Reshaping an antibody against a viral minor tail protein

The starting design is an antibody Fv that sits across a mostly helical face of a viral minor tail protein. Every verdict on binding here is inferred from predicted structures, and nothing has been measured.

Target: MALDVMFFENRLNKLAAYANSIGLRLRWMNEPMTLSLRVGIFELGSQEPLAEKTFEWGASSLDVERWVATVCKDYASWN

Starting design: VH: QVQLQQPGAELVKPGASVKLSCKASGYTSTDAFMHWVKQRPGHGLEWIGEIFPDSGDTNYNEKIQKKATLTADKSSSTAFMQLSSLTSEDSAVYYCARDEIEEKDPVWGAGTTVTVSS VL: DILLTQSPAILSVSPGERVSFSCRASQSVDRLLHWYQQRTNGSPRLLIKYVSKSVSGIPSRFSGSGSGTDFTLSINSVESEDIANYYCQQDDSSPLTFGSGTKLEIK

The two are predicted to dock like this:
């Protein structure tokens, strides 16, 4: 079963707000050709991701959210 | 500061079910993952799964036999794990751990020792 | 599953010695690798997060290093209170996994 995109996007927007508060930008894109979701975390002003990961549509939404939160916390712990 | 309260021990018979609790106190943020970890005597630590109490969404370790059902009651700040069809292999210490979305270190409970014995 | 292999299984050292714990991942976990201490009858205690970041309340004698697949926890001068099992843990990929563990003994 693919991720519940609508409910999931609301929670990703909450994480995006946290990312913005610490100088990061969260981006994500569904890739239907590979049945996947690409997620990237960027420093503000950078075109290269600080971190990037692809998740299959069958992955739990919590896998994505936890990964995003963990990367952001790693960054925050150094800055 | 958050603390997690778990009952110390549960004695249950084979084939029964048990519902373990993990109560968070000292802070009530809903933006946290609640994890459950099993440790059998003489074995390491095994991640069972996680729940996000705000949404009720769960994620289970797909590589082990599913014994657990995770739930949460936001009003009491308590997470639950029900273990079903218990056997002697389910005798273990079960920890809960709370990991907030924002920068804070995770907090662990003291664990509940489950003993499955006739 | 990302397998975290710790070696050796048992380290036996004298007080005051430097000791190192090895953790090897079956695939890259980037920097999402953490170290825990567990004393007998105790719950896991976070020592080092994100490979090398210190944790509040943890003695400065604990440090971490490594990247990708090979990671090390070090204690620069072992004390008797450090008798415990030590586990690495990754949260890069589901399922979350813990290493096989290394038991530290004091001679």

Binder residues carry H: or L: for the heavy or light chain, target residues have no prefix, and numbering is sequential along each chain. The heavy chain gathers around L62 and pairs acidic side chains with R11, K14, R66 and K73. The light chain covers T70 through W78 and reaches D63 and K53. Each candidate is made from the best design so far, the incumbent, and compared with it.

H:F33, in the first heavy loop, rests against L62, E65 and R66. Consider H:F33M, which tends to worsen predicted binding. Methionine keeps only L62, suggesting that a flexible chain covers this patch less well than a broad ring.

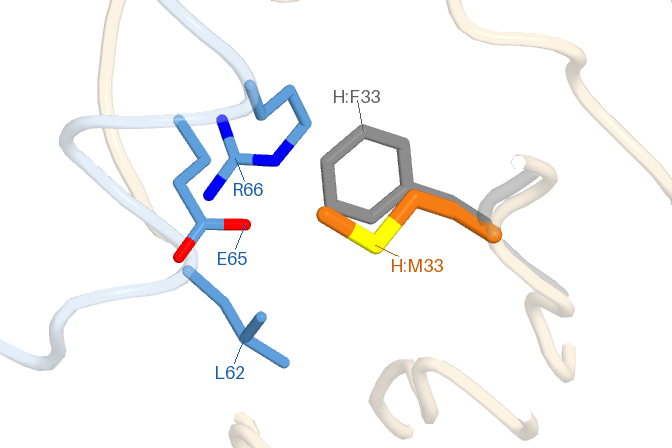
H:F33M beside L62, E65 and R66, with the old side chain gray, the new one orange and target residues blue. Dashes in these pictures mark polar contacts in a single prediction; a bond that most other predictions lack is treated as absent in the text.

H:D57N/H:D99R/H:I101Y/H:E103Q alters the salt bridges to R11 and K73, a hydrophobic contact with L15 and A69, and a residue lying against Y18 and A76. On a quick pass, it seems to hurt modelled binding badly. No reliable pose emerges. Arginine facing K73 could be repulsive, but the replacements cannot be judged separately.

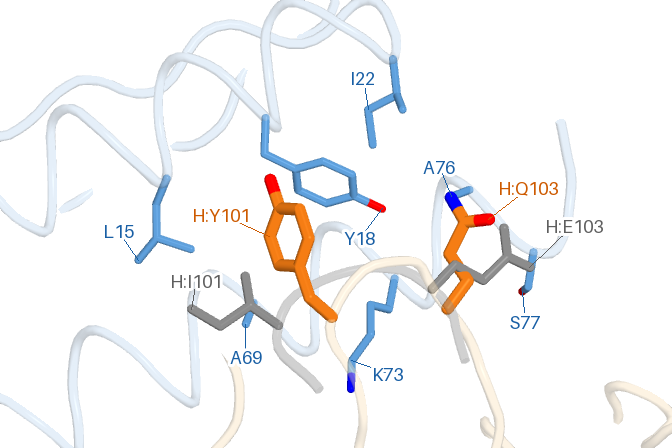
H:E103Q and H:I101Y laid onto the earlier pose, near L15, Y18, A69, K73 and A76.

H:F33Q/L:S94E replaces the ring over L62 and a serine hydrogen-bonded to D63. Under this pair, the interface is expected to become much weaker. The binder has no dependable placement, perhaps because it loses aromatic packing while bringing an acid up to D63.

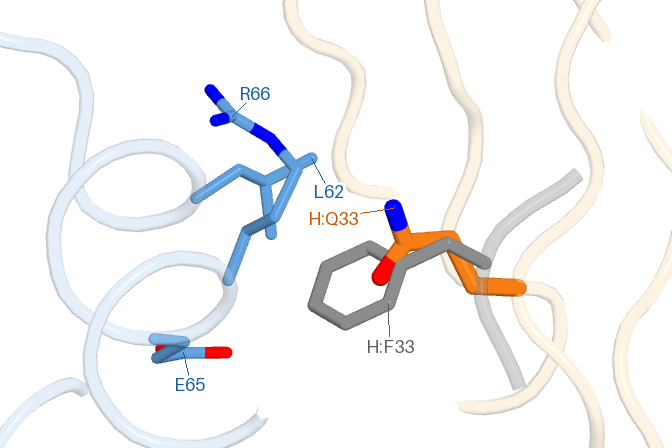
H:F33Q laid onto the earlier pose, by L62, E65 and R66.

H:D31T/H:D99V/L:Y50F/L:S93H changes the partners of K14 and K73, the ring against T70, K73 and D74, and a serine grazing K53. According to the prediction, this candidate binds far worse than the incumbent. Its pose is uncertain, and giving up both acids is a plausible cause.

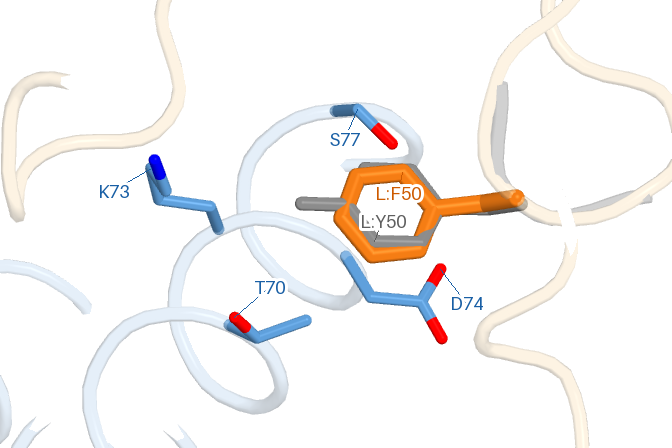
L:Y50F laid onto the earlier pose, by T70, K73, D74 and S77.

H:E50 packs against L62 and forms a salt bridge with R66, though it lies near the like-charged D63. H:E50I/L:Y50L replaces it along with the ring over T70, K73 and D74. The change sharply decreases predicted affinity. No convincing pose remains, possibly because aliphatic side chains supply neither the charge nor the flat surface.

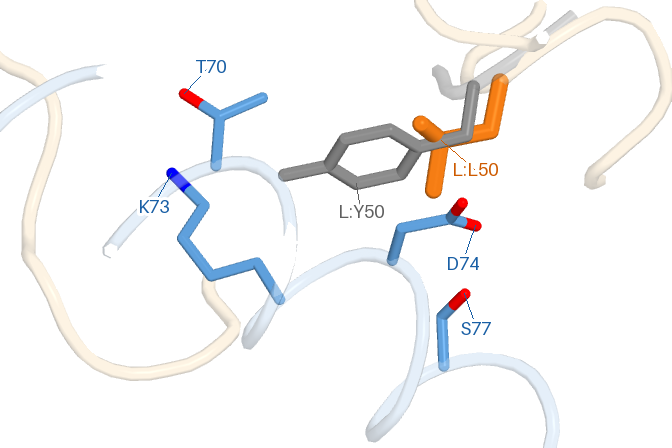
L:Y50L with T70, K73, D74 and S77.

H:F33Y/H:E50W/L:Y50Q/L:D91E changes both heavy residues spanning L62 and R66, plus the light ring and the aspartate that meet T70. It may render the binder less potent, going by the prediction. The antibody docks differently: H:Y33 and H:W50 land around K14, L:Q50 meets L62, and L:E91 pairs with R11. These contacts say little about the original site.

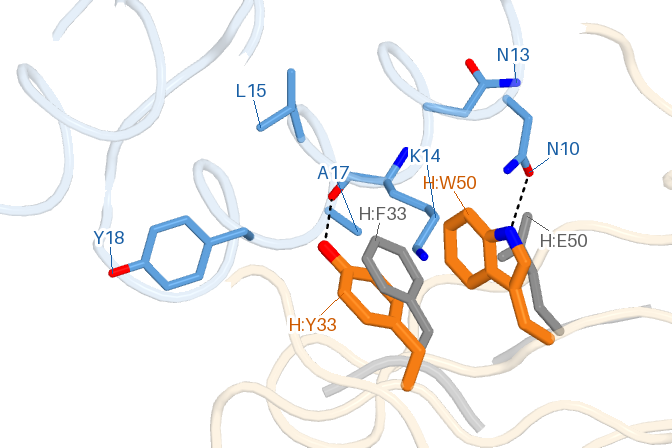
H:E50W and H:F33Y near N10, N13, K14 and A17, with the old binder laid onto the new pose.

H:S55 only brushes F7 and R11, while L:Y50 lies across T70, K73 and D74. Consider H:S55G/L:Y50F, which tends to improve computed binding and becomes the incumbent. Phenylalanine keeps the same neighbors, so the hydroxyl looks dispensable. Glycine makes no lasting contact, L:R31 gains packing against D74, and L:D91 loses its hydrogen bond to T70. The contacts do not clearly explain the gain.

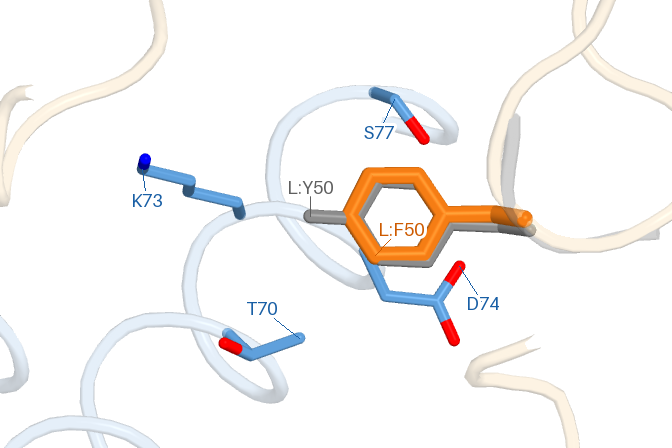
L:Y50F against T70, K73, D74 and S77.

H:D57K/H:E103Q/L:F50Y/L:D91S alters the salt bridge to R11, a contact with A76, the light ring and a faint touch on T70. At a glance, it seems to hurt predicted binding. H:K57 keeps L62 but loses R11, which pairs with H:D31 instead, and H:Q103 leaves A76. A lysine near R11 may be unwelcome.

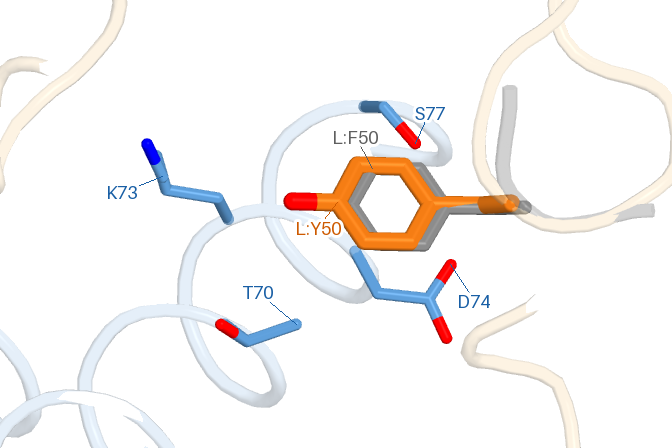
L:F50Y beside T70, K73, D74 and S77.

H:D31 pairs with K14, and H:N59 lies against S60 and L62 while hydrogen-bonding to D63. Under H:D31F/H:N59T, the modelled interface becomes much weaker. Phenylalanine hardly reaches K14, threonine bonds only to S60, and H:D57 slips off L62. The likely trouble is that the lost interactions get little in return.

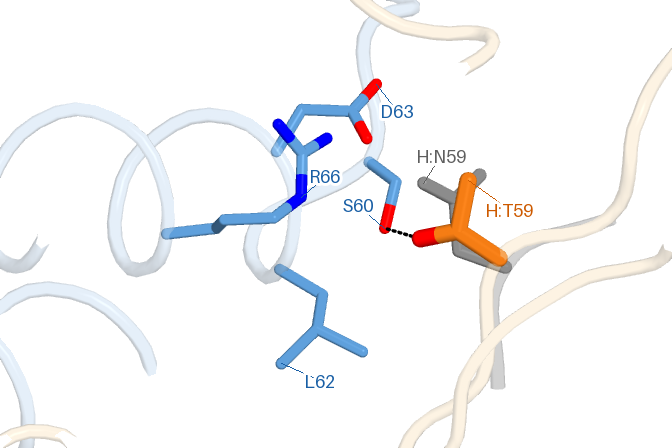
H:N59T among S60, L62, D63 and R66.

L:D91, in the third light loop, now just grazes T70. According to the prediction, L:D91Q binds better than the incumbent, and it is carried forward. Glutamine both packs against T70 and hydrogen-bonds to it. Its longer, neutral side chain probably reaches the threonine more comfortably, and as the sole replacement it earns the credit.

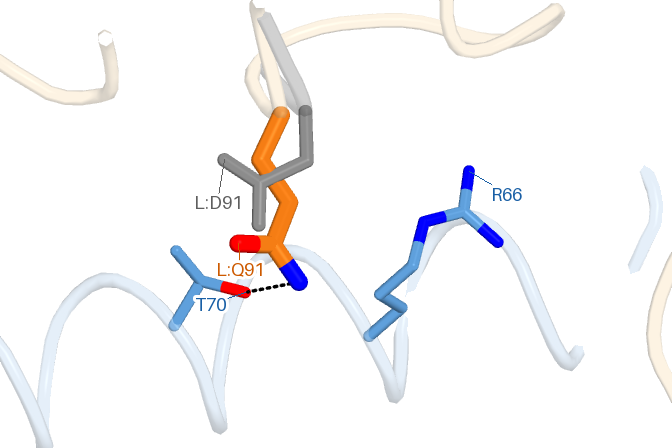
L:D91Q next to R66 and T70.

H:F33D/H:E50Y returns to the ring and the acid that share L62 and R66. The change greatly decreases computed affinity. H:D33 has no stable partner. H:Y50 packs against L62 and R66 and bonds to the L62 backbone, but cannot supply the salt bridge. H:F52 and H:N59 also leave L62, so the cluster around that leucine appears to loosen.

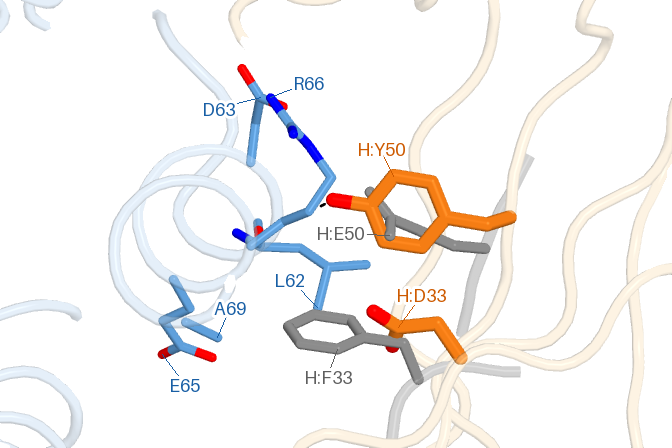
H:E50Y and H:F33D around L62, D63, E65, R66 and A69.

H:F33L/H:I101R/H:K104R/L:F50Y changes the rings over L62 and T70, the isoleucine on L15 and A69, and a lysine skimming K73. The prediction suggests it may leave the binder less potent. H:L33 misses E65, while H:R101 forms a salt bridge there but comes close to R11. Trading hydrophobic contact for a charge with mixed neighbors may be a poor bargain.

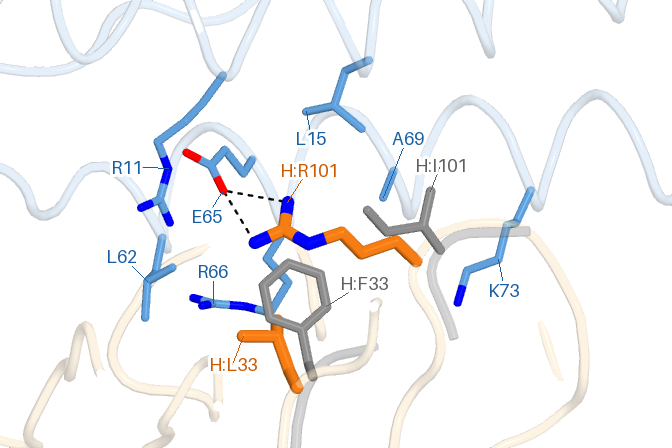
H:I101R and H:F33L with R11, L15, L62, E65, R66 and A69.

H:D31 and H:D57 pair with K14 and R11, H:F52 and H:D57 touch L62, and H:G55 has no steady partner. Consider H:D31Y/H:F52S/H:G55S/H:D57T, which tends to improve predicted binding and takes over as incumbent. H:Y31 packs against R11 and L15 and hydrogen-bonds to E65. H:S52 bonds to R11, the restored H:S55 meets F7 and R11, and both H:S52 and H:T57 keep L62. H:D54 takes up the R11 salt bridge, the H:T58 backbone bonds to S60, and H:E50 no longer sits close to D63. Shrinking H:F52 may let the loop settle closer, though no replacement is tested alone.

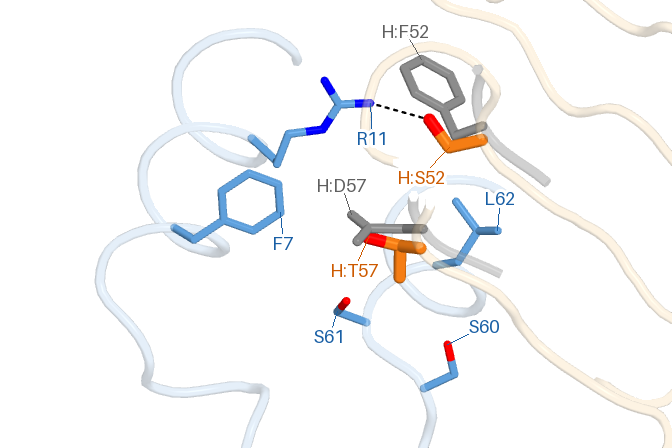
H:D57T and H:F52S near F7, R11, S60, S61 and L62.

H:S55R/H:D99G/H:E102D/L:Q91W replaces the serine on F7 and R11, the residues holding K73 by salt bridge and backbone bond, and the glutamine at R66 and T70. A quick look says it seems to hurt computed binding severely. No trustworthy pose results. Charge repulsion at R11, a lost partner for K73 and crowding at T70 are all possible causes.

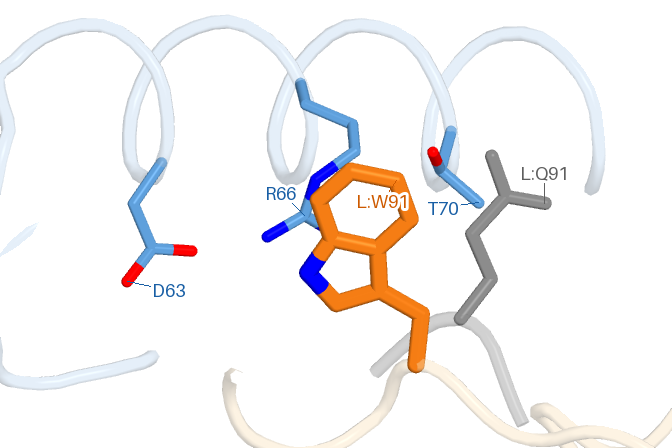
L:Q91W laid onto the earlier pose, by D63, R66 and T70.

H:I51 and L:S52 only skim L62 and W78, the H:T58 backbone bonds to S60, and L:R31 pairs with D74 while resting on W78. Under H:I51L/H:T58P/L:R31K/L:S52T, the interface is predicted to become far weaker. The S60 bond disappears, perhaps because proline constrains the backbone and lacks an amide hydrogen. Lysine scarcely reaches D74, so positive charge alone may not replace arginine.

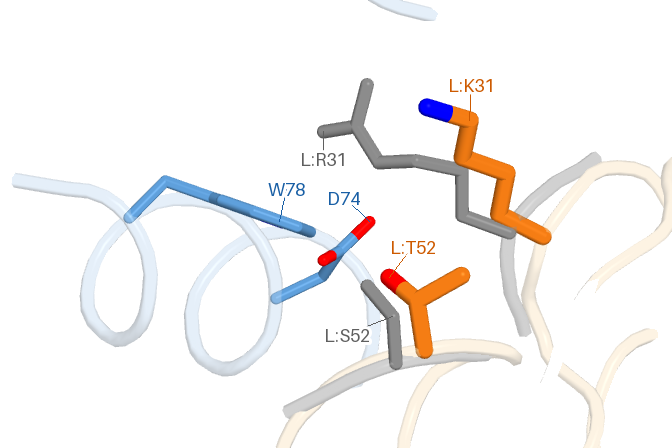
L:R31K and L:S52T beside D74 and W78.

H:F33L/H:I51L/H:I101V/L:R31V alters the ring spanning L62 to A69, a marginal L62 contact, the isoleucine now on L15 and Y18, and the arginine at D74 and W78. According to the prediction, it binds much worse than the incumbent. H:V101 keeps its neighbors and adds A69, but H:L33 loses E65 and A69, and L:V31 hardly touches D74. Those losses are the likelier explanation.

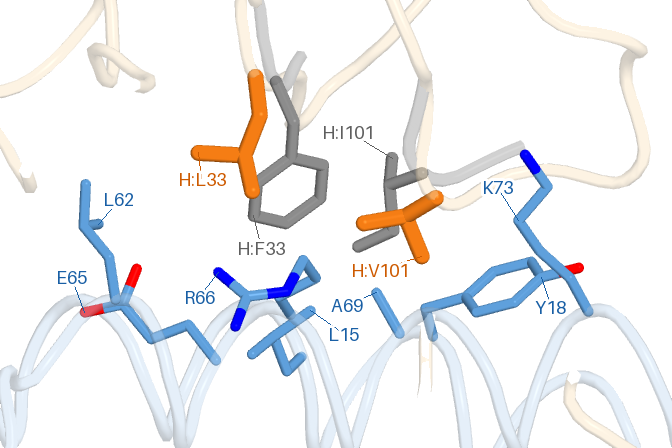
H:I101V and H:F33L with L15, Y18, L62, E65, R66 and A69.

H:E102, in the third heavy loop, bonds to K73 through its backbone. The H:E102Q change does not appreciably alter expected affinity, and the incumbent stays. Glutamine lies against Y18 instead, suggesting that this negative charge contributes little.

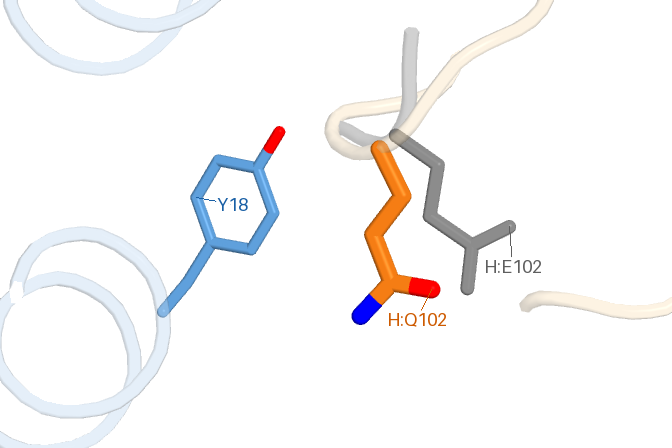
H:E102Q beside Y18.

H:S52 hydrogen-bonds to R11 and touches L62. H:S52K may render the binder less potent, by the prediction. Lysine keeps L62 but loses the bond, while H:Y31 leaves R11 and H:F33 leaves L62 and A69. A long, positive side chain beside R11 probably unsettles its neighbors.

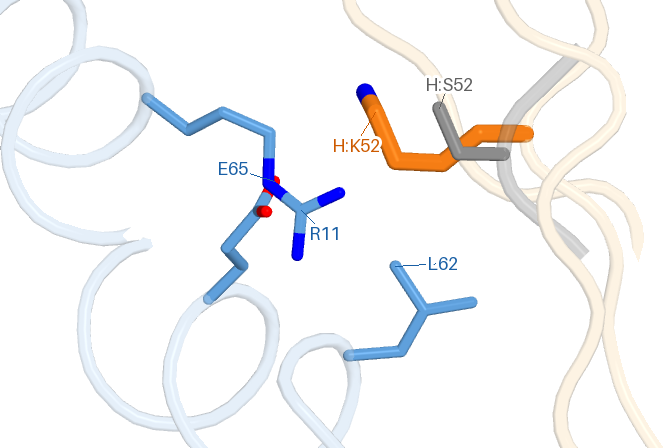
H:S52K with R11, L62 and E65.

The best design overall carries H:D31Y/H:F52S/H:D57T/L:Y50F/L:D91Q, with H:S55 back as it began. It is predicted to bind far better than the start, with a confidently modelled interface.

Final design: VH: QVQLQQPGAELVKPGASVKLSCKASGYTSTYAFMHWVKQRPGHGLEWIGEISPDSGTTNYNEKIQKKATLTADKSSSTAFMQLSSLTSEDSAVYYCARDEIEEKDPVWGAGTTVTVSS VL: DILLTQSPAILSVSPGERVSFSCRASQSVDRLLHWYQQRTNGSPRLLIKFVSKSVSGIPSRFSGSGSGTDFTLSINSVESEDIANYYCQQQDSSPLTFGSGTKLEIK

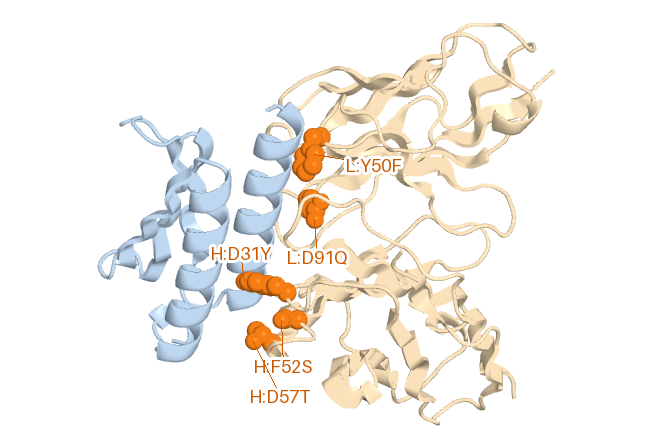
The whole final complex, target pale blue and binder pale orange, with side chains that differ from the start as orange spheres.

For this target, the predictions favor phenylalanine at H:33 over L62, E65 and R66, and a long, neutral hydrogen-bonding side chain at L:91 for T70. Around R11 they favor, as a set, tyrosine at H:31, small hydroxyl-bearing residues at H:52, H:55 and H:57, and the acid at H:54. On evidence from combined replacements, they also favor acids at H:50 and H:99 for R66 and K73, arginine at L:31 for D74 and W78, an aromatic ring at L:50 and an aliphatic residue at H:101. The charge at H:102 looks optional. They count against positive side chains near R11, smaller residues at H:33, and probably proline at H:58 or an acid facing D63.